# Editing a minibinder against the glycerol-3-phosphate responsive antiterminator

Our target is the mRNA-binding glycerol-3-phosphate responsive antiterminator from Thermoanaerobacteraceae.

Here is its sequence: MKDKILETMTEFPIIAAVREIKDVKEAVSSNTQVIFLLSGDIMNICDLVDFIKKNGKIAFVHFDLIEGLGKDTKAVEYIAERIKPHGIISTRNNILDHAKDFGLFSIQRLFMLDSQALKTGLSSAKQIRPDAVEILPGIMPSIIKEVANDVLMPVIAGGLVRTKEEVINAIKAGAIAVSTSEKSLWFIE

And here is the minibinder we start from: MSDDELFAAFLRAYREQRGPNLRERRELRRSGDRDAWRAFQRRMQAIFDGLVASYERRRRRAR

A model of the two together, with the target as the first chain:
Amino acid sequence: MKDKILETMTEFPIIAAVREIKDVKEAVSSNTQVIFLLSGDIMNICDLVDFIKKNGKIAFVHFDLIEGLGKDTKAVEYIAERIKPHGIISTRNNILDHAKDFGLFSIQRLFMLDSQALKTGLSSAKQIRPDAVEILPGIMPSIIKEVANDVLMPVIAGGLVRTKEEVINAIKAGAIAVSTSEKSLWFIE
Amino acid sequence: MSDDELFAAFLRAYREQRGPNLRERRELRRSGDRDAWRAFQRRMQAIFDGLVASYERRRRRAR
């Protein structure tokens, strides 16, 4: 299953980053095959994931952003057994560790605010060994290149990516895929 | 060739690298050999630099 997710990311390297629930239908109708749910709450997240999966697409939930869900390992178990996304995005080390125990594809989100954030993020990714890392912002090719060369897992570029040139630059720098909320990019073949 | 058509061509060429790249990534991740991983990333960079250069040459000719 995890290999199939990676294959899909490289075949369809533009990932729909959905920040508002109202945009889920448009993301599902687009050419993207991997969808990052960056919104939702305990009342609707099951339905959103089910909708994505019923339309044959790969659903990721951002653990940290689900409203009303506890931020502990029991919540990871609930996601894995009740919500059943293909994978989980988080910044939290304990959450990423437990996601692997349940066979969820784990994406560690790293915010590259400064050189200390880069150092800490690289050290964390090497220790946690998620299935992939997403680095933000996705418009710094030199940082993408540095991370992609240093960590032993695929890199996804996300945040502030709005143009075709920015997508090309991220992939060229070493990202396997790019997450973007720019809807025009979702409809490119 | 429009910018949209050229972007789509880049993505198709990227997809054509998918199979060998994924197998090699899995093997390198399993081995933990960071020098081999860095060499792989540099090789991929060179391939994609070539794709971009080819795109820019074709764009100039189409004008």

Every structure and outcome we discuss is a computational prediction, not a measurement.

## Trial 1: Q41→N

We begin in the binder's second helix with Q41→N, and the design ranks better. The glutamine hydrogen-bonds to the backbone of target A148 and rests against target N149. Asparagine, one carbon shorter, keeps that backbone bond and also hydrogen-bonds to N149. The shorter reach seems to place the amide more usefully, and we carry N41 forward in our working design.

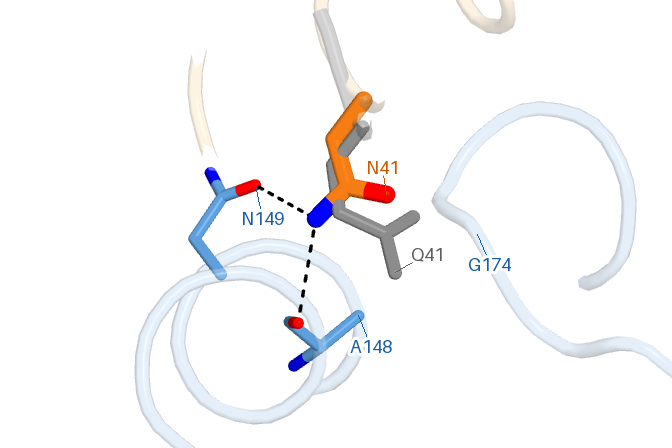
Binder edit Q41→N, with the old side chain in gray, the new one in orange, and target A148, N149 and G174 in blue. These views use one predicted model apiece and draw its polar contacts as dashes; the text goes by what most predictions agree on, which may be fewer bonds.

## Trial 2: F7→N

Now to the first helix, where F7→N is predicted to be severely damaging. The phenylalanine lies against target V167, I168, I188 and K164, a largely nonpolar surface. The asparagine cannot be placed with any certainty, so we have no contacts to read. Presumably a small polar amide is a poor cover for this patch. We keep F7.

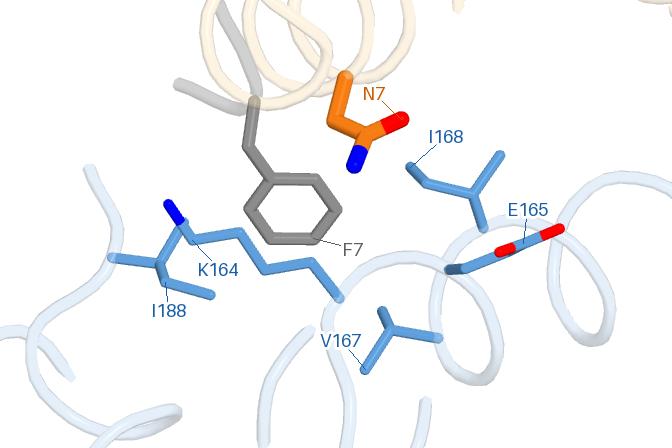
Binder edit F7→N beside target K164, V167, I168 and I188.

## Trial 3: F7→V

At the same position we try F7→V, which ranks far worse than the working design. Valine is nonpolar and still touches target K164, I168 and I188, but it no longer reaches V167. Take this together with the asparagine, and the likely lesson is that the patch needs bulk as well as hydrophobicity. F7 stays.

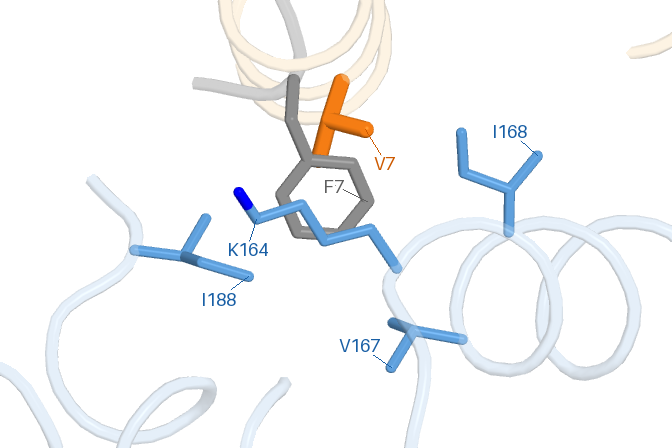
Binder edit F7→V among target K164, V167, I168 and I188.

## Trial 4: R15→I

With R15→I, further along the first helix, the modelled interface deteriorates sharply. The arginine lies along target E11 and hydrogen-bonds to its backbone. Isoleucine touches target E11 and P13, but its side chain cannot donate a hydrogen bond. Elsewhere, binder R29 stops resting against target L152. The new nonpolar contact apparently does not repay these losses, so we retain R15.

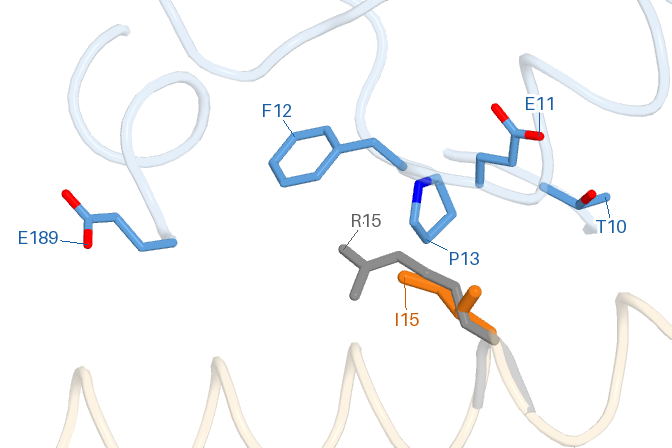
Binder edit R15→I near target T10, E11 and P13.

## Trial 5: L11→Y/R18→M/L22→N

Next comes L11→Y/R18→M/L22→N, all in the first helix, and the combination ranks worse. Binder L11 only grazes the target, whereas tyrosine settles against target P13, I14, I188 and E189. Methionine at 18 keeps the arginine's contact with target T10 but loses I176. Asparagine at 22 stays against target E7, lets go of L6, and hydrogen-bonds to T10 and E11.

The neighbors shift too: binder R26 loses its salt bridge to target D3, while binder R29 pairs with target D3 and D131. Lost nonpolar contact may outweigh the gains, but we cannot single out an edit, and none is kept.

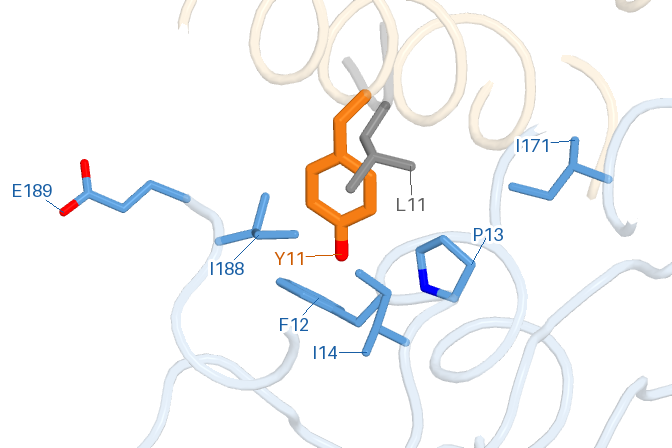
Binder edit L11→Y with target P13, I14, I188 and E189.

## Trial 6: Y14→L

What about Y14→L, in the middle of the first helix? It is predicted to be tolerated, ranking about level with the working design. The tyrosine sits against target P13 and I171 and hydrogen-bonds to the backbone of I176. Leucine keeps only the I171 contact, but binder R18 now bonds to that same backbone, which might offer some compensation. With no gain, we stay with Y14.

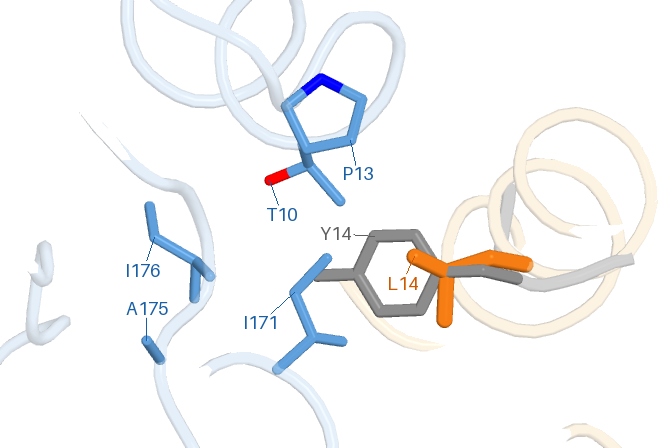
Binder edit Y14→L facing target P13, I171 and I176.

## Trial 7: Y14→F

Y14→F removes just the hydroxyl, and it is expected to reduce affinity greatly. Like leucine, phenylalanine keeps target I171 and loses both P13 and the bond to I176, which binder R18 again takes up. So notice that the missing hydrogen bond alone cannot be our explanation. Here binder F48 also loses contact with target K172, although binder D3 gains a salt bridge to target K164. The contacts do not clearly explain the gap between leucine and phenylalanine. We keep the tyrosine.

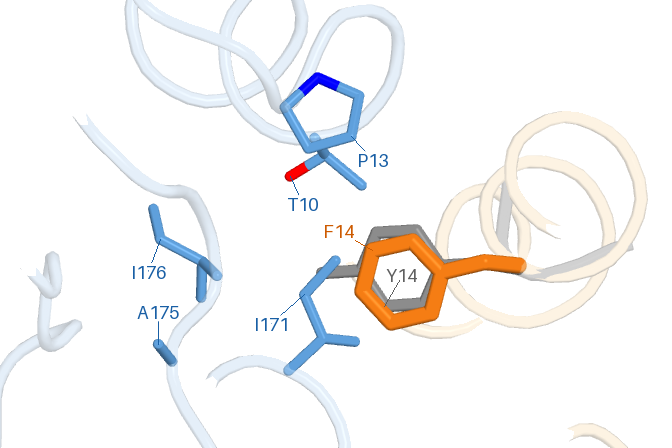
Binder edit Y14→F facing target P13, I171 and I176.

## Trial 8: D49→I

Back on the second helix, D49→I is predicted to be harmful. The aspartate forms a salt bridge with target K172, and isoleucine replaces this with a simple side-chain contact. My reading is that a branched, nonpolar group suits this spot beside the lysine less well than a polar one. D49 remains.

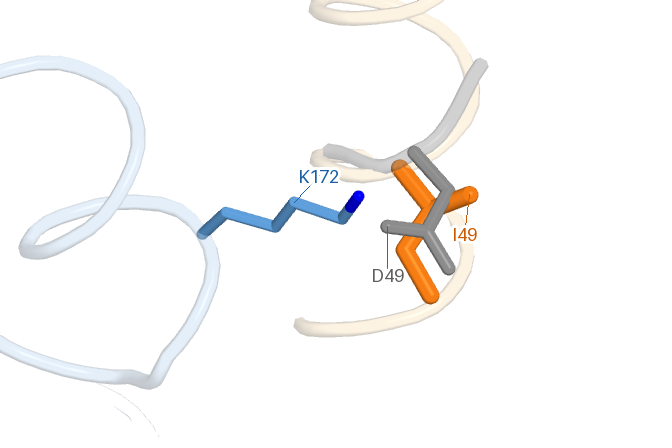
Binder edit D49→I next to target K172.

## Trial 9: G32→Y

In the loop between the binder's helices we have G32→Y, and it ranks far worse. The glycine only brushes target L152, and the tyrosine's position is too uncertain to interpret. Glycine allows backbone angles that other residues find costly, so the turn may depend on it, though the contacts cannot tell us. We leave the loop as it is.

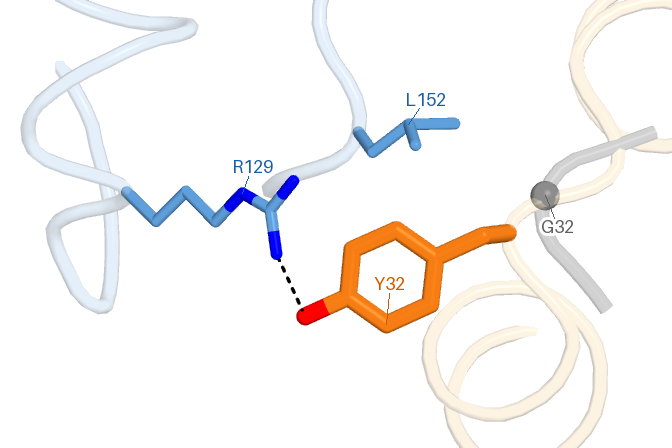
Binder edit G32→Y near target R129 and L152.

## Trial 10: Y14→D/R15→K/F48→Y

Y14→D/R15→K/F48→Y spans both helices, and the modelled interface deteriorates badly. Aspartate at 14 hardly reaches target I171 and loses P13 and the backbone bond to I176, which passes to binder R18. Lysine at 15 still touches target E11, but without the arginine's hydrogen bond. Tyrosine at 48 keeps target K172 and adds I171. A charge beside a nonpolar surface is a plausible cost, as is the lost bond to E11, but we cannot separate them. The whole set is dropped.

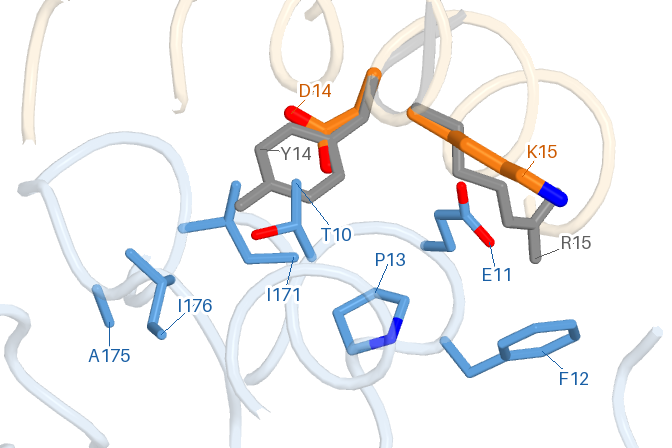
Binder edits Y14→D/R15→K with target E11, P13, I171 and I176.

## Trial 11: F48→M

Now take F48→M in the second helix, which is predicted to be advantageous. Both side chains lean on target K172, so the local contacts do not explain the difference. Further along, binder R59 gains a salt bridge to target E165. Perhaps the flexible methionine lets this helix settle more comfortably than the rigid ring does. M48 joins the working design.

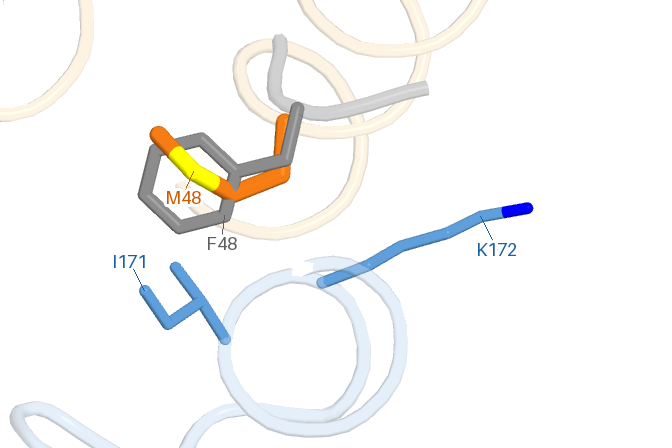
Binder edit F48→M beside target I171 and K172.

## Trial 12: N21→A/R25→M/R29→S

Toward the end of the first helix we try N21→A/R25→M/R29→S, and the modelled interface improves. Position 21 has no consistent target contact before or after. Binder R25 only skims target P154 and I176, whereas methionine rests properly against P154. Binder R29 hydrogen-bonds to the backbone of target R129, P130 and L152; serine keeps the L152 bond and uses its own backbone to bond to R129. Binder R26 also gains contact with target L6.

Why might this work? Methionine suits a proline ring, serine removes a positive charge near a target arginine, and alanine favors a helix. Any of these could contribute, and we carry the edits forward together.

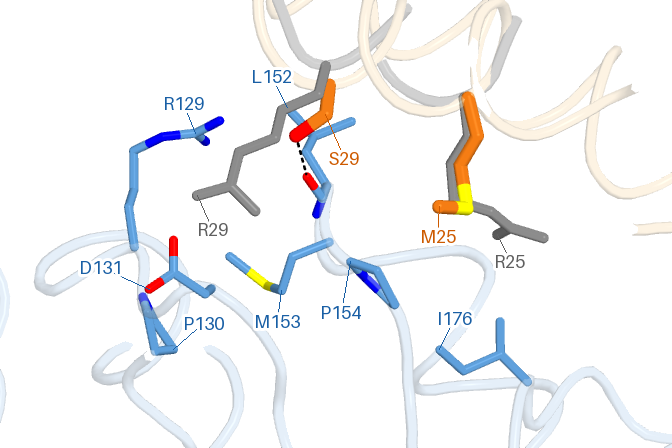
Binder edits R25→M/R29→S with target R129, P130, L152 and P154.

## Trial 13: D4→E

Near the binder's N-terminus, D4→E leaves the ranking essentially unchanged. Either acid forms a salt bridge with target K164, although glutamate gives up the aspartate's contact with target I188. That suggests the pairing can accommodate some extra length. We continue with D4.

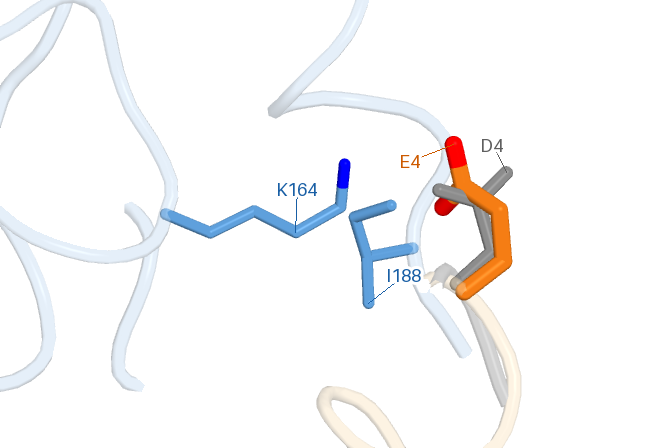
Binder edit D4→E near target K164 and I188.

## Trial 14: R26→I

R26→I, in the first helix, is predicted to be harmless, though no help. Isoleucine keeps the arginine's contacts with target D3 and L6 but cannot form its salt bridge to D3. Binder R30, one turn along, picks up that bridge, which may be why we see so little change. R26 stays in the working design.

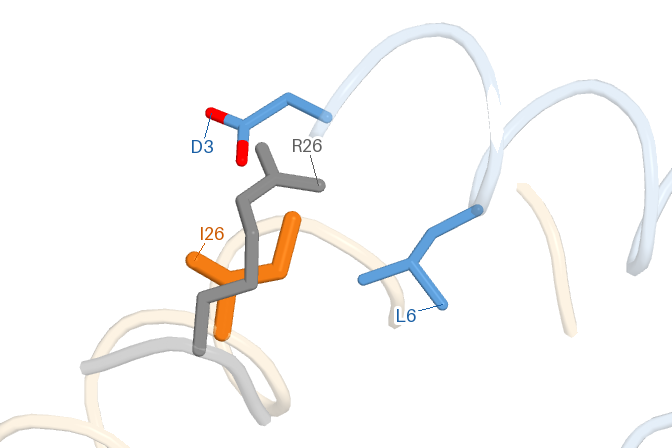
Binder edit R26→I against target D3 and L6.

## Trial 15: R34→A

Early in the second helix, R34→A ranks about the same as the working design. The arginine makes a salt bridge with target D150 and hydrogen-bonds to its backbone, but it also sits close to the positive charge of target K126. Alanine gives up all of this and just grazes target L152. Plausibly, the lost attraction and the relieved repulsion cancel. We keep R34.

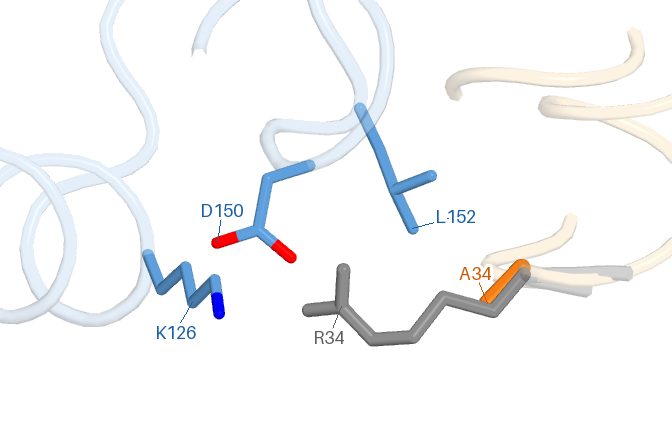
Binder edit R34→A with target K126, D150 and L152.

## Trial 16: D49→N

We return to position 49 with D49→N, which is predicted to be tolerated, with no real change in rank. In the current working design, the aspartate makes only glancing contact with target K172, and asparagine does likewise. Remember that isoleucine replaced an aspartate engaged in a salt bridge. The milder outcome here could reflect either asparagine's polarity or the changed surroundings. D49 is retained.

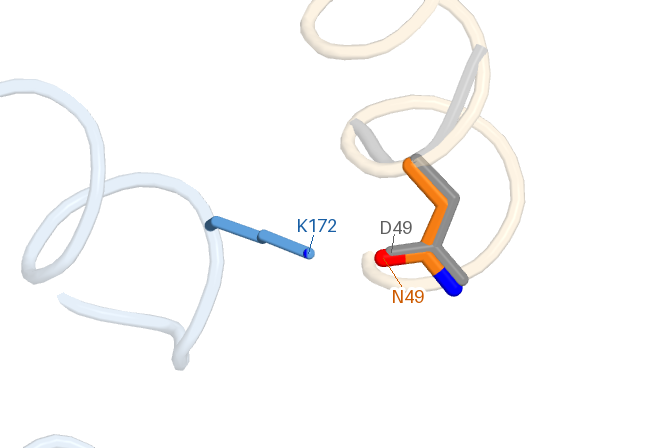
Binder edit D49→N next to target K172.

## What this target wants from a binder

Our best design overall carries N21→A/R25→M/R29→S/Q41→N/F48→M. It ranks far better than the start, and its interface is predicted with confidence.

Here is its sequence: MSDDELFAAFLRAYREQRGPALREMRELSRSGDRDAWRAFNRRMQAIMDGLVASYERRRRRAR

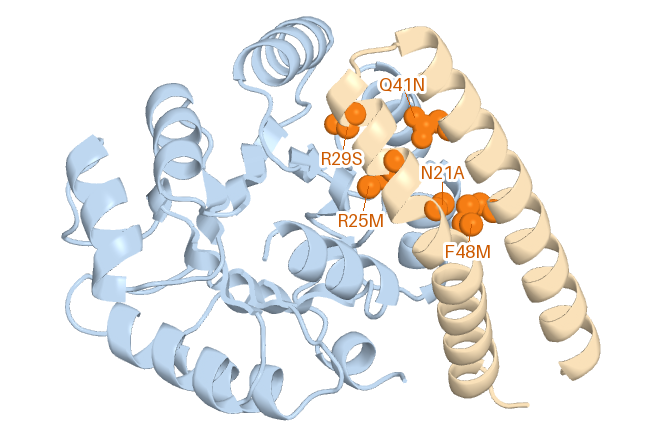
The whole final complex, with the target in pale blue, the binder in pale orange, and side chains that differ from the start as orange spheres.

So what do the predictions favor? On the binder's first helix, they favor a large hydrophobic side chain at 7, covering target I14, V167, I168 and I188, with binder F10 alongside. They favor tyrosine at 14, though leucine is tolerated, and arginine at 15, beside target E11. Binder A21, M25 and S29 are favored as a set, with the latter two meeting the target loops around P154 and R129.

On the second helix, the predictions favor a short amide at 41, bonding to target A148 and N149, and methionine over phenylalanine at 48. Binder W37 and R38 also hold the target stretch from A148 to M153, although no trial tests them. We find some latitude at binder positions 4, 26 and 34, and position 49 accepts aspartate or asparagine.

The predictions advise against small side chains at binder position 7, phenylalanine at 14, isoleucine at 15 or 49, and tyrosine in place of the loop glycine. Overall, they favor hydrophobic bulk where this target is nonpolar, and polar side chains of suitable length where it offers its backbone.